User: The target is the Adaptor protein ClpS core domain-containing protein from Nitrospirota, and the binder is a nanobody. What are the two starting sequences?

Model: Both are numbered sequentially along the chain shown, so the nanobody numbers follow no antibody scheme.

Target sequence: MGPGTKTAERTRDSSYVVEPWNVILLNDEWHTFNEVILQLIKATRCSSKKASDIAWEVHTRGEAICYTGPKERCEHVAVILKEIDLGFRIERMA
Starting nanobody: QVQLVETGGGLVQPGGSLRLSCTASGFTLSSTVSTWYRQAPGKQRELVAVIVGDDGTRNYTDSVRGRFTISRDNTKNMVYLQMNSLKPEDTAVYYCNVGPTSSWGQGTQVTVSS

This is the structural model for those sequences.
Amino acid sequence: MGPGTKTAERTRDSSYVVEPWNVILLNDEWHTFNEVILQLIKATRCSSKKASDIAWEVHTRGEAICYTGPKERCEHVAVILKEIDLGFRIERMA
Amino acid sequence: QVQLVETGGGLVQPGGSLRLSCTASGFTLSSTVSTWYRQAPGKQRELVAVIVGDDGTRNYTDSVRGRFTISRDNTKNMVYLQMNSLKPEDTAVYYCNVGPTSSWGQGTQVTVSS
């Protein structure tokens, strides 16, 4: 956070451990296209265009990455997707 | 109370045009998502077109791209589907959907036949 304490120490380095993870949204036949788009915006705070593109990719290809980031944030995204029972998986990127 | 009413369907010859309308109460169209679906007899309901948010991002299924245009009038709270160059395979009941509702209107029948 604020590194203004000592010359050698770096509190910002605690966020350096980045093992990026993907949240992969899965297609289903239970949700309307509207529900998926609106929930993606809620979960990831992406633009309307990004949410529409992801939802369309899920529709046409069966699945799509909807979020990439630290594991904790992926888990938070997943909690929000679960609010309306959307299907997903979380995978380590590499 | 959310109500969806589709109108504007009818019988038309191949190559003709129709404009469908959807009246949506209980939503602000510029802050939500609106879609058109269609369902032919014996088939599953399929996605046709979407319009999203304030910027009006639009997308279409491949079979209608270039022929159909989704639009909306935020002051009248109406969603439209302009259908040009209609083909027999466009024959279906057309439904709009607005916001996160899982409820459907009665739809409007479009029949494209010689």

Every structure and outcome discussed here is computed by a structure prediction model; none has been tested in the laboratory.

User: The first step is p.Asn97Leu, in CDR3. What does Asn97 do before the swap, and what follows?

Model: Asn97 holds target Asn34 twice, with one hydrogen bond from its backbone and another from its side chain. Replacing it with leucine gives up the second. Even so, predicted binding is improved, and Leu97 joins the running best. The backbone hydrogen bond to target Asn34 survives, and the new side chain rests against target Thr32. A likely reason is that a nonpolar side chain suits this spot better than a polar one, since the backbone already supplies a polar link.

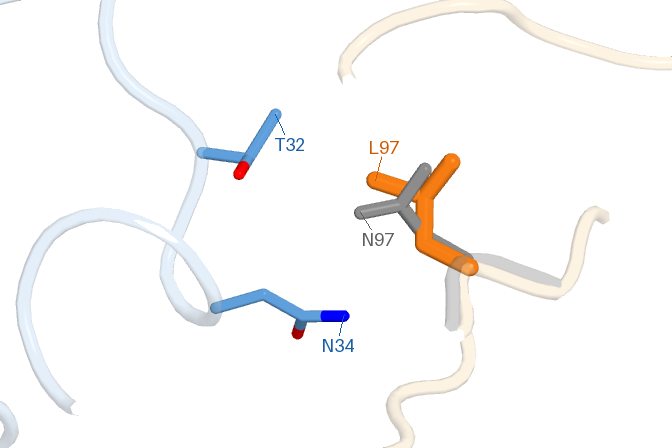
Close-up of p.Asn97Leu with target residues Thr32 and Asn34; the old side chain is gray, the new one orange and the target's residues blue. Only one of the repeated predictions is pictured each time, with dashes for its possible hydrogen bonds; the text goes by what most predictions agree on, which may be fewer bonds.

User: Next is p.Asp55Gly in CDR2, which removes a charged side chain. What is Asp55 touching?

Model: Very little: it only grazes target Ser48 and Lys49. Predicted binding is unchanged by the swap, so Asp55 stays in the running best. Gly55 has no lasting contact with the target, and binder Thr35 no longer lies against target Asn34, though it isn't the residue being changed. The flat result probably reflects how little the aspartate side chain was contributing.

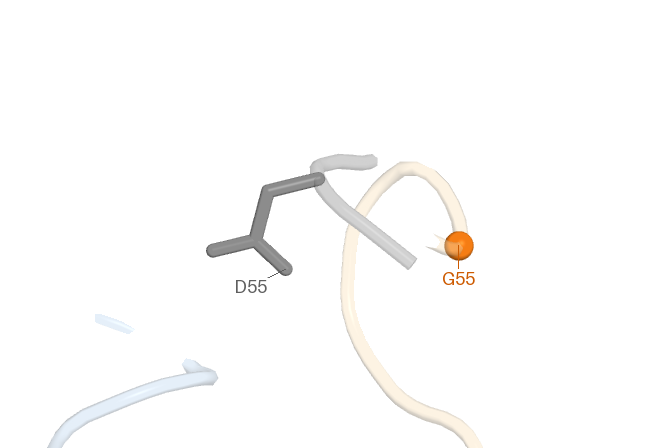
Close-up of p.Asp55Gly, with the old binder laid onto the new pose; no target residue is close enough to be drawn.

User: The following step makes two swaps together: p.Leu29Ile in CDR1 and p.Gly53Pro in CDR2. Where do those residues sit relative to the target?

Model: Leu29 has no lasting contact with it, and Gly53 just grazes target Ser48. The pair ranks better than the running best, and both swaps are carried forward. Ile29 still doesn't reach the target. Pro53 now lies against target Ser48, and the neighboring binder Asp54 gains a hydrogen bond to that same serine. Proline's larger nonpolar surface may help here, but the two swaps were never separated, so neither can be given the credit.

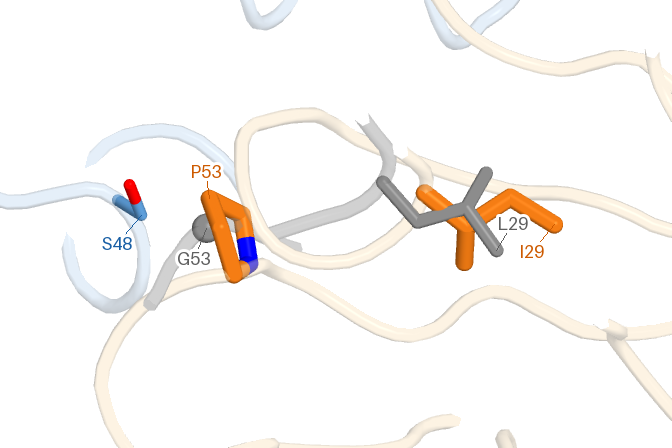
Close-up of p.Gly53Pro and p.Leu29Ile with target residue Ser48.

User: Now p.Thr35Glu in CDR1 is combined with p.Ser102Leu in CDR3. What are the original residues doing?

Model: Binder Thr35 lies against target Phe33 and Asn34 and hydrogen-bonds to Asn34. Ser102 lightly touches target Thr32 and Glu35. With both replaced, predicted affinity is far lower, and the running best keeps Thr35 and Ser102. The new residues do make contacts: binder Glu35 reaches the backbone of target Asn34 with a hydrogen bond, and Leu102 rests against target Glu35. The damage shows up next door, where binder Val33 loses its hydrogen bond to target Asn34 and its packing against Asn34 and Leu38. Perhaps the larger, charged glutamate disturbs that neighbor, though the pairing leaves the cause open.

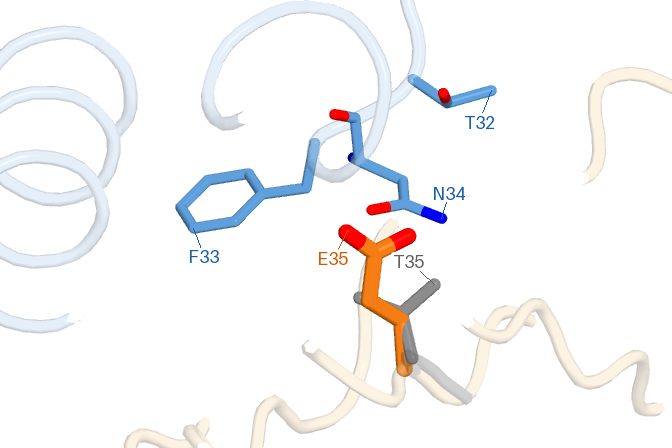
Close-up of p.Thr35Glu with target residues Thr32, Phe33 and Asn34.

User: Position 97 comes up again with p.Leu97Phe. Could an aromatic ring do the same job as leucine?

Model: Leu97 rests against target Thr32 while its backbone hydrogen-bonds to target Asn34. Phenylalanine is predicted to diminish binding, so leucine stays. Yet Phe97 makes the same contacts as Leu97 did, with the same two target residues. The contacts therefore don't explain the drop. The ring's greater bulk may fit less well, but that is only a guess.

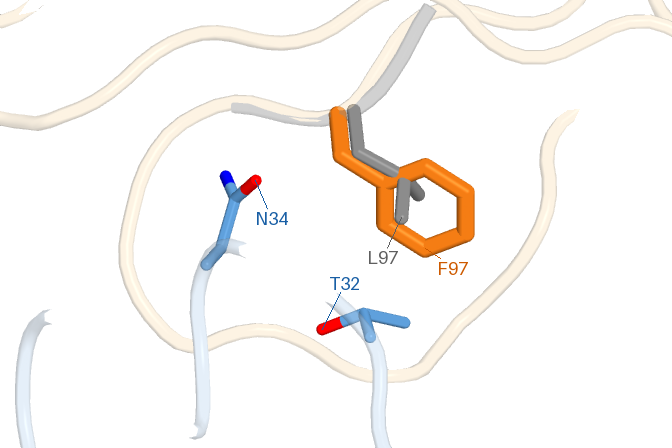
Close-up of p.Leu97Phe with target residues Thr32 and Asn34.

User: What about p.Thr101Val, further along CDR3? It trades a hydroxyl for a methyl at nearly the same size.

Model: Thr101 does no more than skim target Thr32. The swap leaves predicted binding where it was, and Thr101 is retained. Val101 has no lasting contact with the target. With so little contact to begin with, a change of polarity here probably has little to act on.

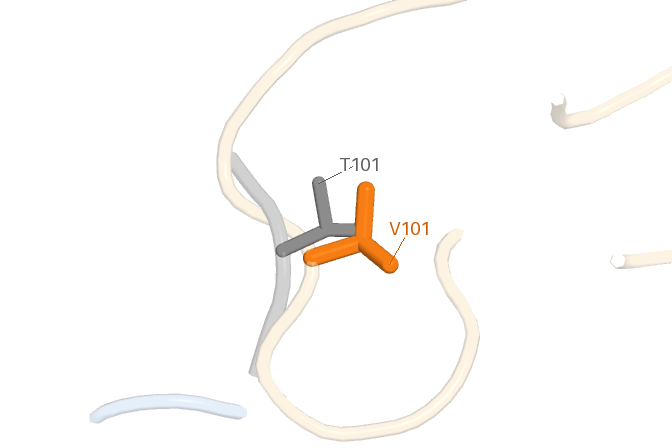
Close-up of p.Thr101Val; no target residue is close enough to be drawn.

User: The next swap, p.Ser102His, puts a larger polar side chain near an acidic residue of the target. What is there beforehand?

Model: Ser102 makes only light contact with target Thr32 and Glu35. Histidine neither raises nor lowers the predicted affinity noticeably, so the running best still has serine. His102 does form new hydrogen bonds, one to target Glu35 and one to the backbone of target Trp30. Why they bring no gain isn't clear from the contacts; the cost of pulling polar groups away from water may cancel their benefit.

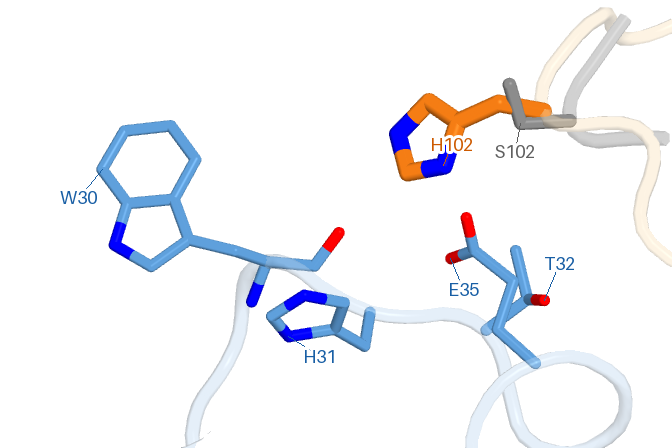
Close-up of p.Ser102His with target residues Trp30, His31, Thr32 and Glu35.

User: Two swaps come next: p.Val33Phe in CDR1 and p.Asn59Ile in CDR2. Both add nonpolar character. What do they replace?

Model: Val33 nestles against target Asn34, Ile37 and Leu38, and its backbone hydrogen-bonds to Asn34. Asn59 lies against target Trp56. The double swap ranks far worse, and neither change is kept. Phe33 keeps the backbone hydrogen bond and reaches further, to target Ile41 and Ser48, while Ile59 adds contact with target Ser52. Elsewhere, though, binder Thr35 comes away from target Asn34, Val50 from Trp56 and Thr57 from Lys49. One plausible reading is that the bulky phenylalanine pushes the surrounding contacts out of place, but the share owed to Asn59Ile is unknown.

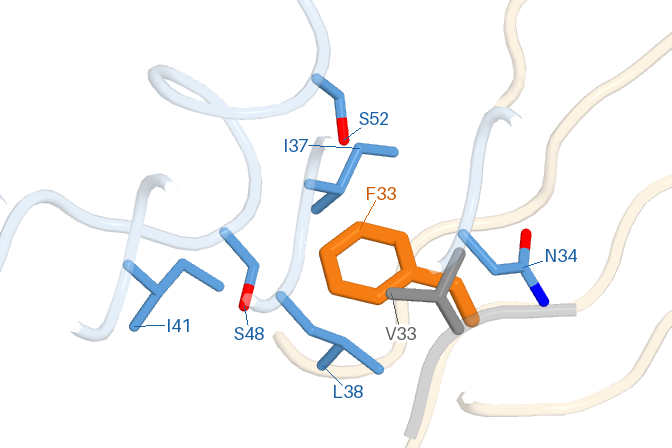
Close-up of p.Val33Phe with target residues Asn34, Ile37, Leu38, Ile41, Ser48 and Ser52.

User: Then p.Asp54Lys in CDR2 is paired with p.Gly99Val in CDR3. What do Asp54 and Gly99 contribute?

Model: Asp54 hydrogen-bonds to target Ser48, to both its side chain and its backbone. Gly99 gives a backbone hydrogen bond to target Asn34. Predicted binding is sharply reduced by the pair, and both original residues remain. Lys54 has no lasting contact with the target. Val99 lies against target Asn34 and Leu38, but the backbone hydrogen bond is gone, and binder Val33 and Thr35 each lose a contact nearby. A side chain at 99 may take up room that the close backbone approach needs, though this step can't separate that from the change at 54.

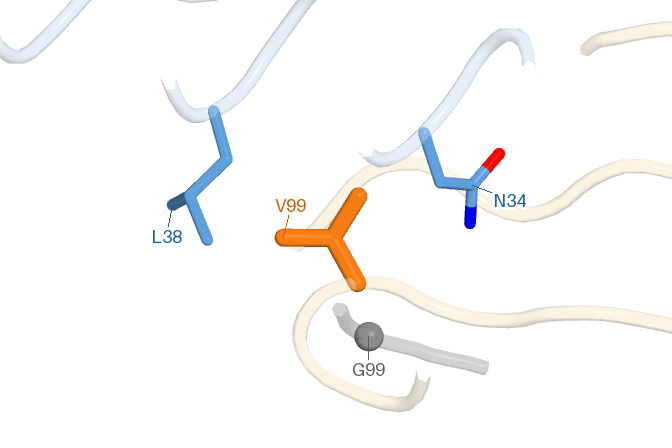
Close-up of p.Gly99Val with target residues Asn34 and Leu38.

User: Position 35 is tried again, with p.Thr35His alongside p.Asn59Lys. What is at stake?

Model: Binder Thr35 has its packing against target Phe33 and Asn34 and its hydrogen bond to Asn34; Asn59 has its contact with target Trp56. Predicted affinity falls a long way, and the running best is left as it was. For this pair the model gives no placement reliable enough to read new contacts from, so the structure offers no explanation. Histidine and lysine are both larger than what they replace, which may make them hard to fit.

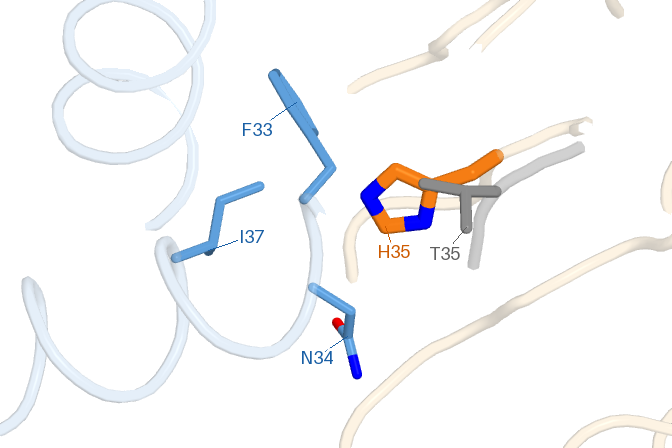
Close-up of p.Thr35His with target residues Phe33, Asn34 and Ile37.

User: And p.Val52Asn in CDR2 together with p.Val98Lys in CDR3? Both turn a nonpolar side chain into a polar one.

Model: Val52 rests against target Ser48, and Val98 only skims target Asn34. Together the swaps rank far worse, so both valines stay. Asn52 makes a hydrogen bond to target Ser52 in place of the old packing, while Lys98 touches target Asn34 as lightly as valine did. Binder Val33, Thr35 and Thr57 each lose a contact too. The result fits a preference for nonpolar side chains at these positions, without showing which swap does more harm.

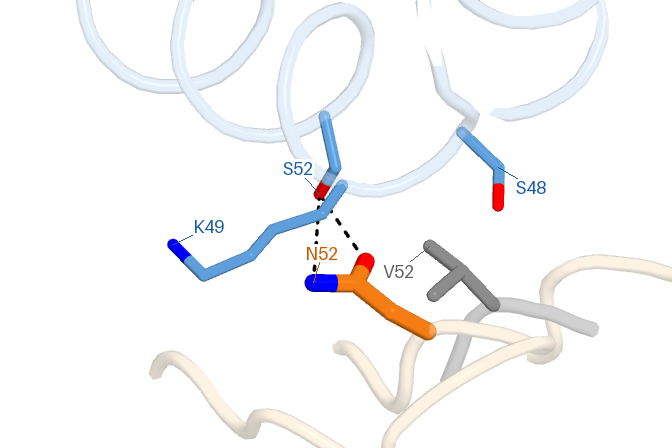
Close-up of p.Val52Asn with target residues Ser48, Lys49 and Ser52.

User: Position 33 returns on its own, as p.Val33Ser. Does a small polar side chain serve there?

Model: Val33 is in contact with target Asn34, Ile37 and Leu38, and its backbone hydrogen-bonds to Asn34. With serine, predicted binding is reduced, and valine is retained. Ser33 keeps the backbone hydrogen bond and adds one from its side chain to target Asn34, but the packing against Ile37 and Leu38 disappears. The likely reason is that a hydrogen bond doesn't make up for the lost nonpolar contact.

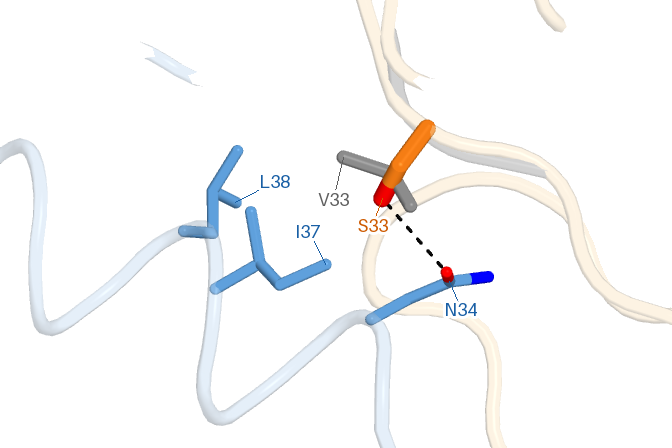
Close-up of p.Val33Ser with target residues Asn34, Ile37 and Leu38.

User: Next come p.Val50Ile in CDR2 and p.Gly99Ala in CDR3, each adding very little bulk. What are the starting contacts?

Model: Val50 lies against target Phe33 and Trp56, and the backbone of Gly99 hydrogen-bonds to target Asn34. Small as these swaps are, the pair is predicted to diminish binding greatly, and neither is adopted. Ile50 keeps both of valine's contacts. Ala99 lies against target Asn34 and Leu38 but loses the backbone hydrogen bond, and binder Val33, Thr35 and Leu47 each give up a contact. Even a methyl group at 99 may be too much, although Val50Ile can't be cleared of blame.

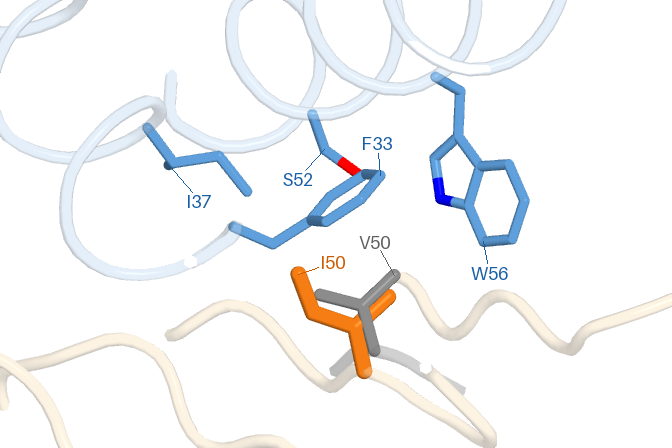
Close-up of p.Val50Ile with target residues Phe33, Ile37, Ser52 and Trp56.

User: Positions 54 and 99 are paired once more, this time as p.Asp54Leu and p.Gly99Leu. What do they put at risk?

Model: The same contacts as before: Asp54's hydrogen bonds to target Ser48, and Gly99's backbone hydrogen bond to target Asn34. This pair also ranks far worse, and the running best keeps Asp54 and Gly99. Leu54 has no lasting contact with the target. Leu99 rests against target Asn34 without the backbone hydrogen bond, while binder Val33 loses its packing against Asn34 and Leu38, and Thr35 its packing against Asn34. Leucine's bulk at 99 is a reasonable suspect, but the two swaps are again tested only together.

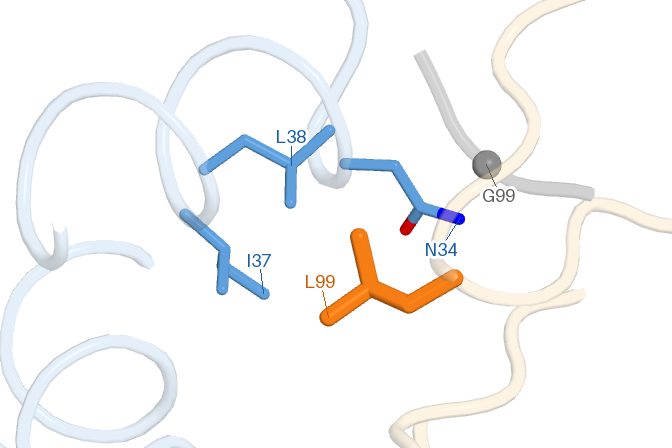
Close-up of p.Gly99Leu with target residues Asn34, Ile37 and Leu38.

User: What does p.Val98Asn do by itself?

Model: Val98 touches target Asn34 only lightly. The swap gives a lower predicted affinity, so valine stays. Asn98 touches target Asn34 just as lightly, and the one recorded loss is elsewhere: binder Thr35 no longer lies against target Phe33. The direct contacts don't account for the drop; a polar side chain may simply suit this part of the loop less well.

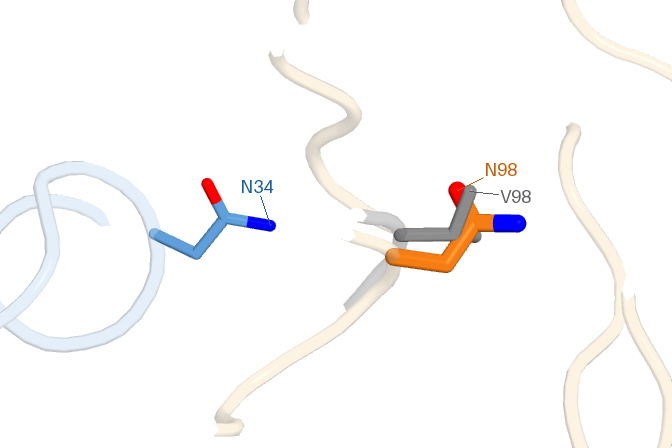
Close-up of p.Val98Asn with target residue Asn34.

User: Now p.Asp54Gly, with nothing else changed. What happens when that side chain is simply removed?

Model: Asp54 has hydrogen bonds to the side chain and backbone of target Ser48, and glycine can't replace them. All the same, predicted binding holds steady, and Asp54 remains in the running best. Gly54 has no lasting contact with the target. Those hydrogen bonds may be worth little overall, perhaps because water can satisfy the same groups. This also makes the loss of Asp54's contacts a weak explanation for the two large drops seen when 54 and 99 change together.

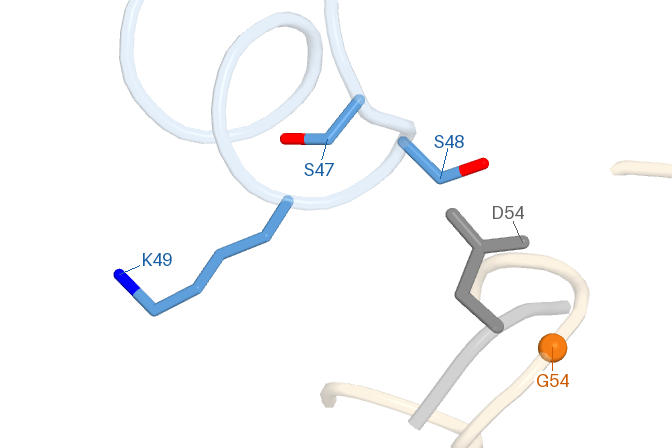
Close-up of p.Asp54Gly with target residues Ser47, Ser48 and Lys49.

User: Position 101 gets a second look with p.Thr101Ser, which keeps the hydroxyl and drops a methyl. Does that matter?

Model: Thr101 barely reaches target Thr32. The swap ranks level with the running best, which keeps its threonine. Ser101 skims target Thr32 in the same way. As with valine, the likely reason is that this side chain has little to do with the target.

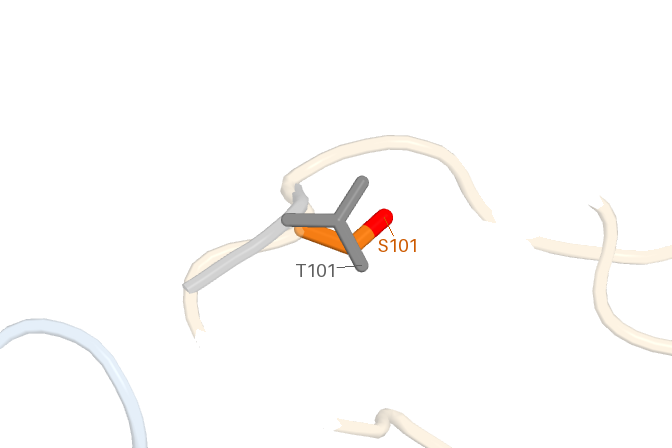
Close-up of p.Thr101Ser; no target residue is close enough to be drawn.

User: The next step pairs p.Thr57Gly in CDR2 with p.Ser102Thr in CDR3. One removes a side chain and the other adds a methyl. What do the old residues touch?

Model: Thr57 rests against target Lys49, and Ser102 lightly touches target Thr32 and Glu35. Together the swaps are predicted to boost binding, and both enter the running best. Gly57 now only grazes target Lys49, while Thr102 lies against target Glu35. Binder Val52 gains contact with target Ile37 and Ser52, and Asp54 gains a hydrogen bond to target Ser47. In exchange, binder Thr35 loses its packing against target Asn34, and Pro53 its packing against Ser48. Threonine's extra methyl may explain the firmer contact at 102, but how the gain divides between the swaps is unknown.

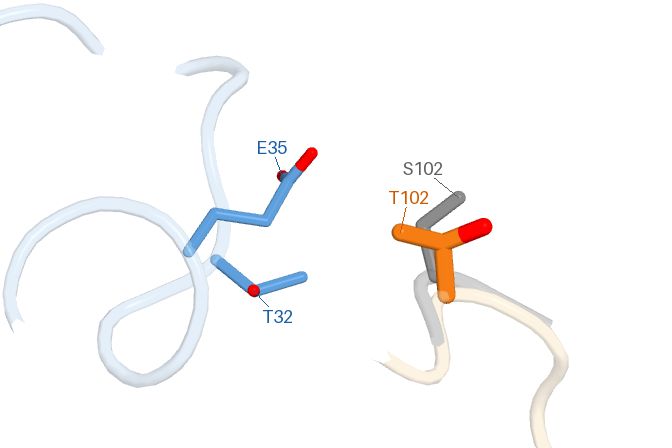
Close-up of p.Ser102Thr with target residues Thr32 and Glu35.

User: Which design is the overall best, and how does it compare with the start?

Model: That last step gives the overall best. It carries Ile29, Pro53, Gly57, Leu97 and Thr102, and ranks far better than the starting nanobody in predicted binding.

Final nanobody: QVQLVETGGGLVQPGGSLRLSCTASGFTISSTVSTWYRQAPGKQRELVAVIVPDDGGRNYTDSVRGRFTISRDNTKNMVYLQMNSLKPEDTAVYYCLVGPTTSWGQGTQVTVSS

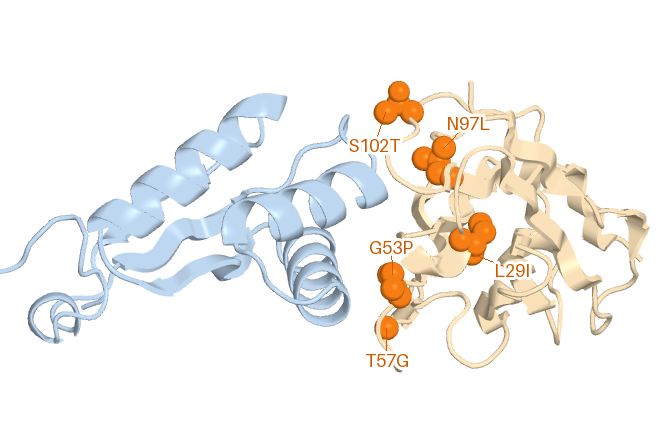
The whole final complex, with the target pale blue, the binder pale orange, and the side chains that differ from the start shown as orange spheres.

User: What does this target want from a binder, then?

Model: The predictions favor a compact, mostly nonpolar surface against the target helix holding Phe33, Asn34, Ile37 and Leu38. At binder position 33, valine fits best: serine alone is worse, and phenylalanine is far worse in a pair. Position 97 favors leucine over both asparagine and phenylalanine, so a medium-sized nonpolar side chain looks right beside target Thr32.

Position 99 is best left as glycine. Alanine, valine and leucine all coincide with large drops and a lost backbone hydrogen bond to target Asn34. Each came with a partner swap, so the case is strong but not proven. Thr35 also looks worth keeping, since glutamate and histidine both fail there, again only in pairs. Valine is favored at 98, where asparagine alone is worse. It is probably favored at 52 too, though asparagine there was tried only with Val98Lys.

Around target Ser48 and Lys49, the demands seem looser. Glycine at 54 or 55 changes little, so polar contacts there shouldn't be counted on for much. Pro53 and Gly57 belong to pairs that help, with their own shares unknown. Position 101 tolerates valine and serine. At 102, near target Glu35, threonine is part of a helpful pair, histidine makes no difference, and leucine appears only in a pair that does badly.

What to avoid, then, is bulk or charge where the binder sits close to target Asn34, and trading nonpolar packing for an extra hydrogen bond. Binder Tyr37, Leu47 and Pro100 also touch the target in the final model, but they were never varied, so their importance remains untested.